# Mutating a nanobody against an ArnR1-like winged helix-turn-helix protein

The target is an ArnR1-like winged helix-turn-helix domain-containing protein from Sulfolobaceae.

Target sequence, possibly a single domain: MRISFNKRKRTEYQIMFQILDALSKGPLPKTKLMYKADLTYVVSEKYLPYLQNIGAIKKDKELYYITEKGYEIRNLLETYIRKAEEIKKVLEELKRTIKMKSGDEGVKIKKENKVIKSDR

Starting nanobody, numbered sequentially: QVQLQESGGGLVQAGGSLRLSCAASGRTFSAPWMGWFRKAPGKEREFVAAISLSDDETYYADSVKGRFAFSRDNAKNTVYLQMNSLKPEDTAVYYCVAPVTYYRSGYRPVNKFYWGQGTQVTVSS

Co-folded model of the target and the binder:
Amino acid sequence: MRISFNKRKRTEYQIMFQILDALSKGPLPKTKLMYKADLTYVVSEKYLPYLQNIGAIKKDKELYYITEKGYEIRNLLETYIRKAEEIKKVLEELKRTIKMKSGDEGVKIKKENKVIKSDR
Amino acid sequence: QVQLQESGGGLVQAGGSLRLSCAASGRTFSAPWMGWFRKAPGKEREFVAAISLSDDETYYADSVKGRFAFSRDNAKNTVYLQMNSLKPEDTAVYYCVAPVTYYRSGYRPVNKFYWGQGTQVTVSS
């Protein structure tokens, strides 16, 4: 899973990471933060107050900045997202390997990776 | 460790100007941004201004916008806060701050905010 997912269904953890990662590079006004973290208005109204409430970010009018706690949360989220992606990748490979050996239904794997749809 | 040293505070009449400096000491100082906060008696510490050290973009609290200017010199180890049209409400101890990342082998990086000891700005009516 890539760090930036325009218009895709992101997990709550990915959204929070993108907000905190953008602010880790310096304070930002709300509009620039929304652009850099790929936030819609609805998503911003949900996550910015939440991150403020848990003390990860602070707000001065329309300017947002990260706290020490926000840096800690960002680093944990990065680690979690990376490890979760590694696990997902192994599971997808396993499923693809099982299906290739069990099926002869005209599936000719191209030279590139192919997403395996689970039939079981 | 990183040390931040503010200077340039003092007593000034309303409408006057002061220029604060913040020098960072430390051979491997690295921060993504630097900022100024202030604390007046009976009030909580409040944000004043920040500068992104990657692109020199600056950001200001509404109460100082248009009057204060944040800049960095070519050495990039010193930042300045030019304070113009000072008001009695600007009276406070001004603190420089920087988030500093520490890397330790086998551990997650740690970010700590380093604060200077502060410089007093007093604006008389």
């Amino acid at each position: 899973m890539r760090i930036s997912f325009n218009k895709r269904k992101r997990t709550e953890y990915q959204i929070m990471f993108q907000i905190l990662d953008a602010l880790s590079k310096g304070p930002l006004p709300k509009t620039k933060l929304m652009y850099k973290a790929d936030l819609t208005y609805v998503v911003s109204e949900k996550y910015l107050p939440y991150l403020q409430n848990i003390g990860a970010i602070k707000k001065d009018k329309e300017l947002y900045y990260i706290t020490e706690k926000g840096y800690e949360i960002r680093n944990l989220l990065e680690t979690y997202i990376r490890k979760a992606e590694e696990i997902k990748k192994v599971l997808e490979e396993l499923k693809r390997t099982i299906k290739m050996k069990s099926g002869d239904e005209g599936v000719k794997i191209k030279k590139e990776n192919k997403v395996i749809k689970s039939d079981r | 460790q990183v040390q931040l040293q503010e200077s340039g505070g003092g007593l000034v009449q309303a409408g006057g100007s002061l220029r604060l400096s913040c020098a960072a000491s430390g051979r491997t100082f690295s921060a993504p941004w630097m900022g100024w906060f202030r604390k007046a008696p009976g009030k909580e510490r409040e944000f004043v201004a920040a500068i992104s050290l990657s692109d020199d973009e600056t950001y200001y609290a509404d109460s100082v916008k248009g009057r204060f200017a944040f800049s960095r010199d070519n050495a990039k180890n010193t930042v300045y806060l030019q304070m113009n049209s000072l008001k009695p409400e600007d009276t406070a101890v001004y603190y420089c701050v920087a988030p500093v990342t520490y890397y330790r082998s086998g551990y997650r990086p740690v970010n700590k905010f380093y604060w200077g000891q502060g410089t007093q700005v007093t604006v008389s009516s």

All structures and changes in binding here come from computation, not measurement.

## Arg108 to Val and Phe113 to Asn

Mutating these two CDR3 residues makes predicted affinity fall sharply. In the starting design, Arg108 rests against the target's Leu76, while Phe113 lies across its Thr67, Glu68 and Tyr71. Shorter side chains plausibly cover less of that surface, but the variant cannot be docked reliably and neither mutation can be singled out. The starting design remains the reference.

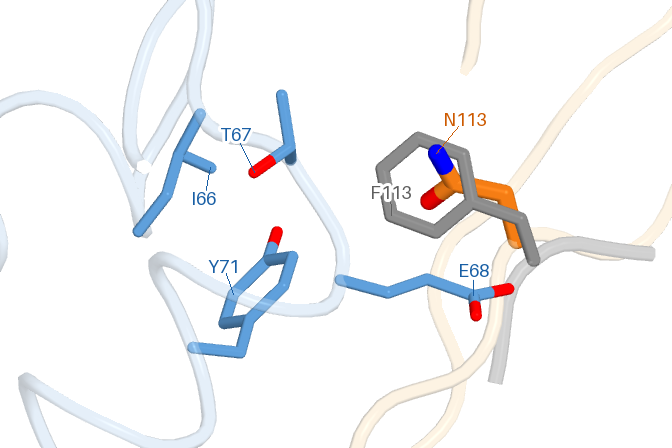
Phe113 to Asn near target Ile66, Thr67, Glu68 and Tyr71, with the old side chain gray, the new one orange and the target blue. Each close-up shows one of several predicted models, with close polar atoms joined by dashes; some don't hold up in repeat predictions, and the text doesn't count them.

## Pro99 to Asn and Asn111 to Leu

This CDR3 pair ranks far lower than the reference. Both original residues touch the target's Tyr71, and Asn111 also hydrogen-bonds to its Asn75. Leucine's side chain cannot make that bond, and losing proline may loosen the loop. With no trustworthy model of the complex, these remain guesses.

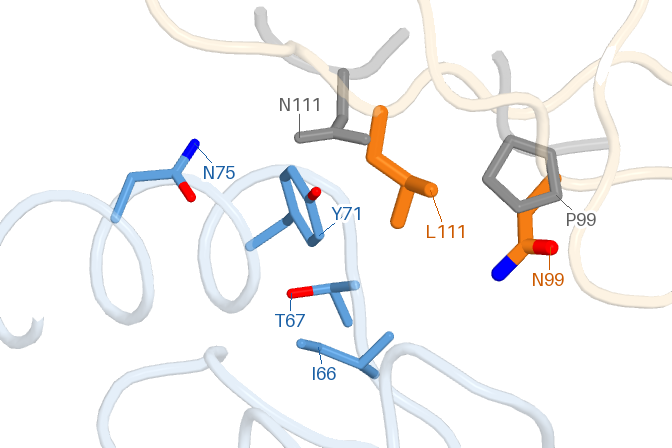
Asn111 to Leu and Pro99 to Asn, with target Ile66, Thr67, Tyr71 and Asn75.

## Tyr59 to Asp

With Asp at this CDR2 position, the modelled interaction gets stronger, and the variant becomes the reference. Tyr59 covers the target's Pro27, Leu28, Pro29 and Leu63, whereas Asp59 forms a salt bridge with its Lys32. The binder's Glu57 also pairs with target Lys36, so negative charge seems to suit this lysine-rich edge. The gain comes despite losses elsewhere, including the bond from Asn111 to target Asn75.

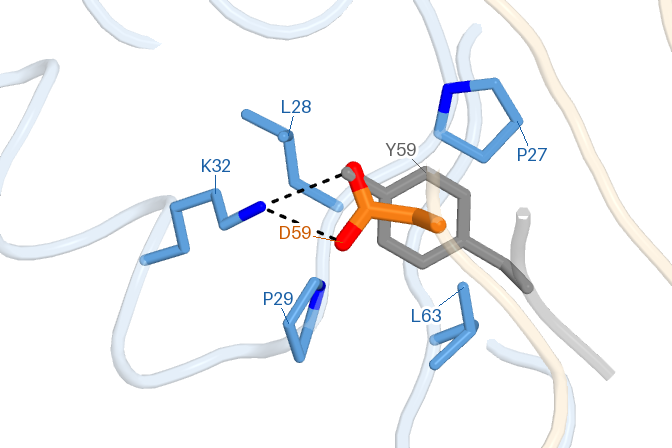
Tyr59 to Asp, with target Pro27, Leu28, Pro29, Lys32 and Leu63.

## Ser52 to Arg

Predicted affinity is essentially unchanged by this CDR2 mutation, so the reference stays. Ser52 only grazes the target's Lys25. Arginine reaches further, hydrogen-bonding to the target backbone at Ala22, Lys25 and Gly26, but it also brings positive charge close to target Lys36. Repulsion may cancel what the new bonds offer.

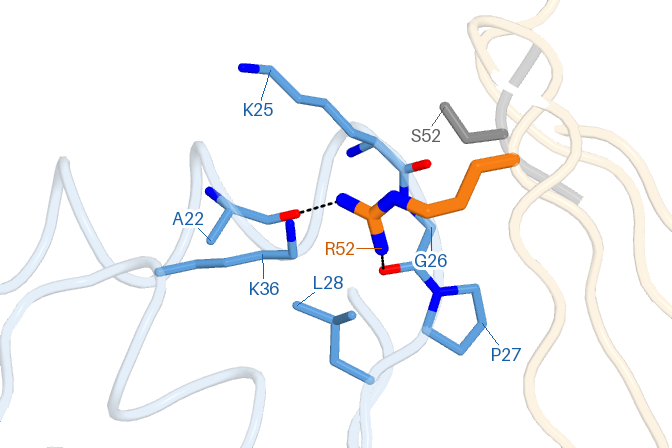
Ser52 to Arg, with target Ala22, Lys25, Gly26, Pro27, Leu28 and Lys36.

## Ser52 to Arg and Asn111 to Ser

Together, these mutations are computed to be favorable, and both carry forward. Arg52 now bonds to the target backbone at Lys25 and Pro27. Ser111 keeps the contact with target Tyr71 and restores the hydrogen bond to Asn75, while the binder's Asp59 and Glu57 lose their salt bridges to target Lys32 and Lys36, respectively. Since Arg52 alone is neutral, serine appears to make the difference, at least alongside arginine.

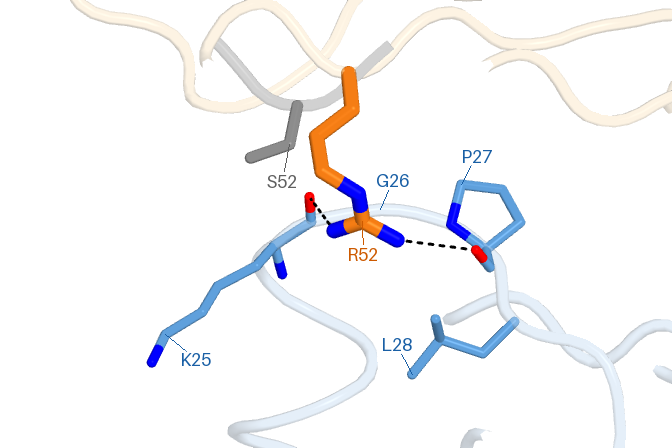
Ser52 to Arg, with target Lys25, Gly26, Pro27 and Leu28.

## Asp59 to Tyr and Arg108 to Pro

Predicted affinity rises with this pair, which becomes the reference. Asp59, having lost its salt bridge, touches only the target's Leu63. The returning tyrosine covers Pro27 and Pro29 as well, a good match for a ring. Pro108 keeps the contact with target Leu76, adds Thr79 and may stiffen CDR3. Either mutation, or both, could supply the gain.

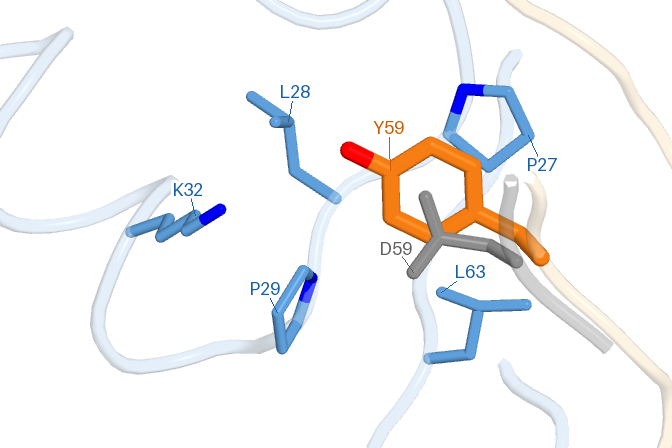
Asp59 to Tyr, with target Pro27, Leu28, Pro29, Lys32 and Leu63.

## Pro32 to Val and Ser111 to Gly

The modelled interaction gets much weaker with these two mutations. Pro32 in CDR1 sits against the target's Lys25, which valine hardly reaches. Gly111 has no side chain to meet target Tyr71 or bond to Asn75. The hydrogen bonds from the binder's Trp33 to Tyr71 and from its Pro109 backbone to Asn75 also disappear, suggesting a looser hold on that helix.

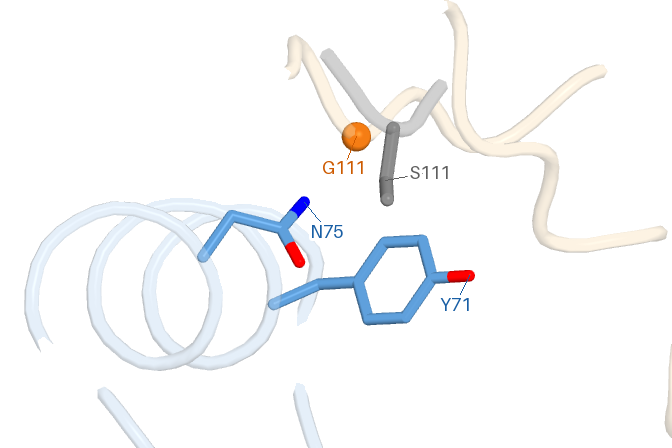
Ser111 to Gly, with target Tyr71 and Asn75.

## Ser111 to Gly and Phe113 to Trp

This combination is expected to hurt. Trp113 extends to the target's Ile66 but loses the backbone hydrogen bond to Glu68. Gly111 again makes little contact, and the same bonds from the binder's Trp33 and Pro109 vanish. That repetition points to glycine as the cause of those losses, although tryptophan's share of the outcome is unknown.

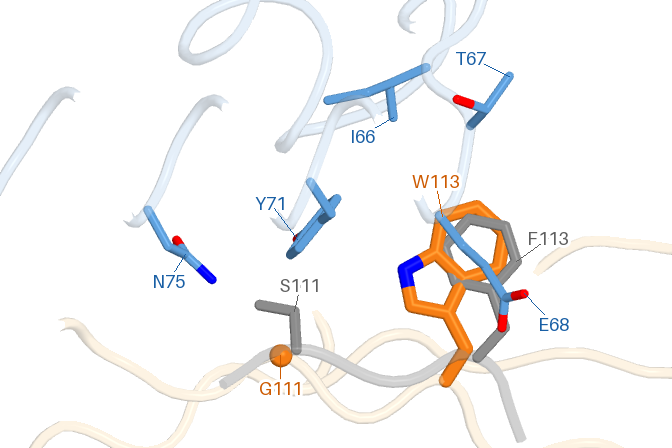
Phe113 to Trp and Ser111 to Gly, with target Ile66, Thr67, Glu68, Tyr71 and Asn75.

## Phe113 to Tyr

Tyrosine here lowers predicted affinity. It keeps phenylalanine's contacts with the target's Thr67, Glu68 and Tyr71 and adds a hydrogen bond to the Ile66 backbone, so the contacts do not explain the drop. One possibility is that stripping water from the hydroxyl costs more than the bond returns.

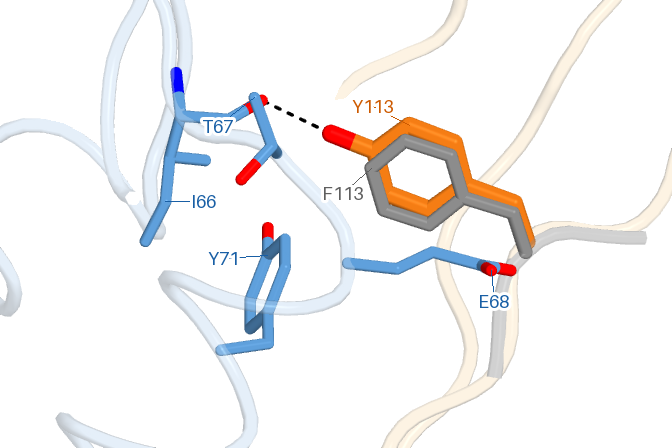
Phe113 to Tyr, with target Ile66, Thr67, Glu68 and Tyr71.

## Ser111 to Leu

Leucine at this position is computed to be strongly unfavorable. It still touches the target's Tyr71, but bonds to Asn75 through its backbone in place of serine's hydroxyl. Elsewhere, the binder's Pro108 leaves target Leu76, its Tyr59 leaves Pro29 and its Arg52 loses the bond to Lys25. The extra bulk may shift the whole nanobody.

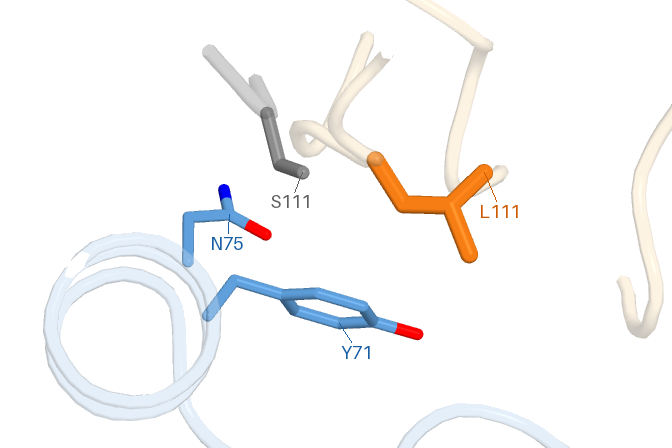
Ser111 to Leu, with target Tyr71 and Asn75.

## Ser111 to Asn

Restoring the original asparagine makes the design rank far lower. Like serine, it touches the target's Tyr71 and hydrogen-bonds to Asn75, and the only loss is the bond from the binder's Trp33 to the target's Ser24 backbone. That hardly accounts for so large a drop. Taken with the Gly and Leu variants, it suggests that this site needs a side chain both small and polar.

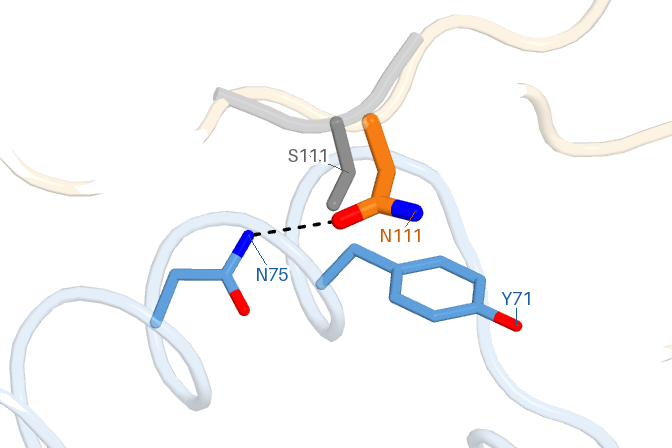
Ser111 to Asn, with target Tyr71 and Asn75.

## Pro99 to Tyr and Phe113 to Leu

Predicted affinity falls steeply for this pair. In the reference, both residues lie against the target's Tyr71. Tyrosine may crowd the space that proline fills, and leucine lacks phenylalanine's flat ring. The variant settles into no dependable binding orientation, so neither idea can be checked.

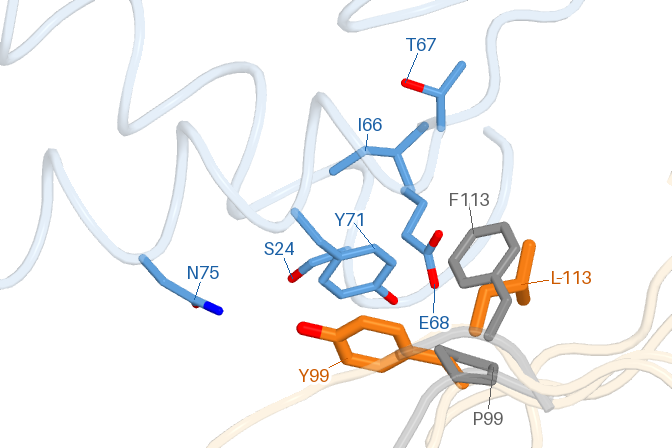
Phe113 to Leu and Pro99 to Tyr, overlaid on the reference's pose, with target Ser24, Ile66, Thr67, Glu68, Tyr71 and Asn75.

## Arg52 to Tyr

This mutation is expected to hurt badly. Arg52 hydrogen-bonds to the target backbone at Lys25 and Pro27. Tyr52 lies along the same stretch and bonds at Gly26 and Pro27, while the binder's Tyr59 loses its contact with Pro27. A rigid ring may fit beside Tyr59 less well than small serine or flexible arginine, though the contacts only partly explain the size of the drop.

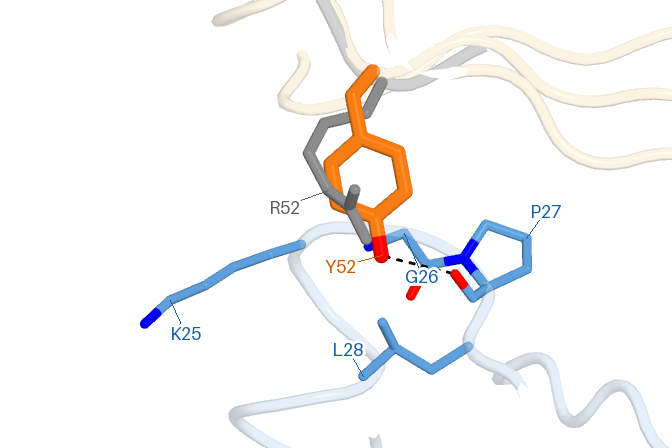
Arg52 to Tyr, with target Lys25, Gly26, Pro27 and Leu28.

## Pro108 to Arg and Phe113 to Tyr

The modelled interaction gets weaker with these mutations. Arg108 touches the target's Asn75 and Leu76 but gives up Thr79. Tyr113 again bonds to the target's Ile66 backbone, this time losing Thr67 and the backbone bond to Glu68. Because Tyr113 is already unfavorable alone, the result says little about Arg108.

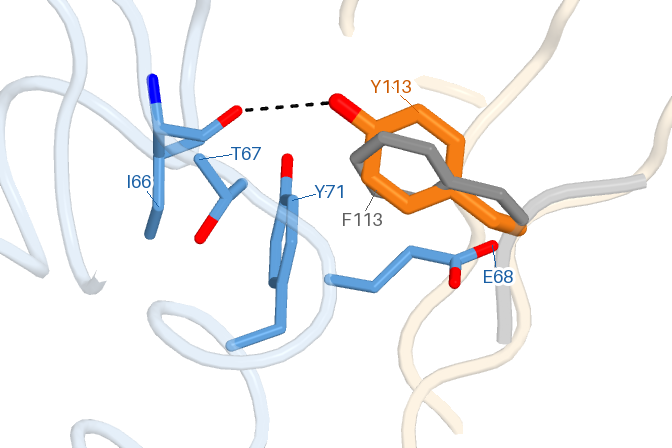
Phe113 to Tyr, with target Ile66, Thr67, Glu68 and Tyr71.

## Tyr102 to Arg and Tyr107 to Ser

This CDR3 variant ranks about level with the reference and is not carried forward. Neither position makes lasting contact with the target, before or after mutation, which probably explains why such different side chains are tolerated.

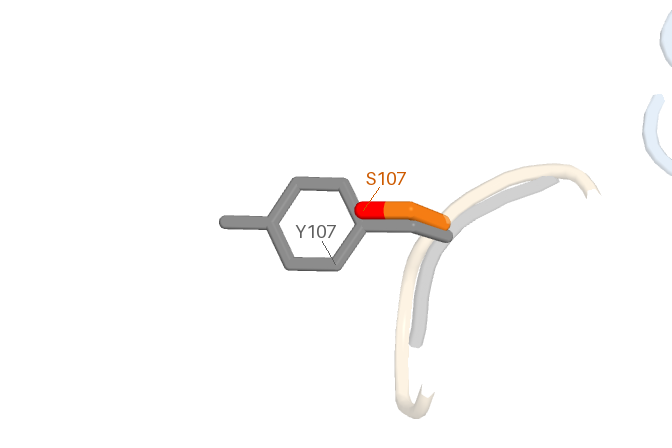
Tyr107 to Ser, with no target residue close enough to draw.

## The final design and what the target wants

The best design carries Ser52 to Arg, Arg108 to Pro and Asn111 to Ser, with Tyr59 back in place. It ranks far higher than the start, and its interface is predicted with confidence.

Final sequence: QVQLQESGGGLVQAGGSLRLSCAASGRTFSAPWMGWFRKAPGKEREFVAAIRLSDDETYYADSVKGRFAFSRDNAKNTVYLQMNSLKPEDTAVYYCVAPVTYYRSGYPPVSKFYWGQGTQVTVSS

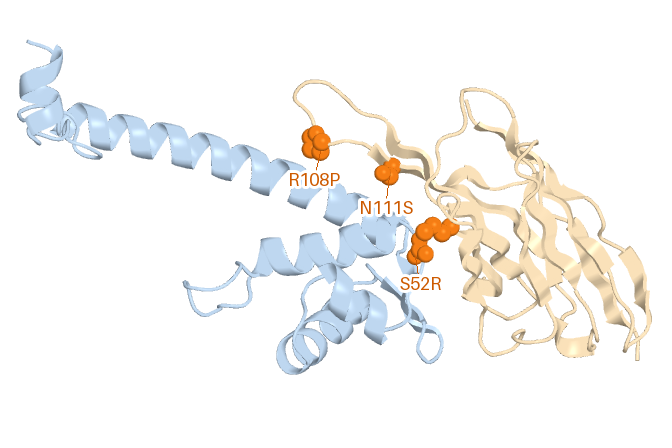
The final complex, with the target pale blue, the binder pale orange and side chains that differ from the start as orange spheres.

Along the target helix bearing Tyr71 and Asn75, the predictions favor compact CDR3 residues. The clearest preference is for small, polar Ser111, with Asn and Leu far behind and Gly unfavorable in both pairings. Plain aromatic Phe113 suits the patch at target Thr67, Glu68 and Tyr71 better than Tyr does. Binder Pro99 meets Tyr71 and Pro108 meets Leu76 and Thr79, though neither proline is tested alone.

Around target Lys25 to Pro29, the predictions favor flexible Arg52 for backbone hydrogen bonds, paired with Ser111, and Tyr59 to cover the prolines. Asp59 is also favorable where it reaches target Lys32. The binder's Trp33 spans from this region to Tyr71, its Phe37 and Phe47 cover Tyr65, and its Glu57 and Asp62 pair with Lys32 and Lys61, but none of these is mutated.

Binder positions 102 and 107 appear free to vary. The predictions argue against extra bulk at 111, tyrosine at 52 or 113, and assuming that an added hydrogen bond means a better design.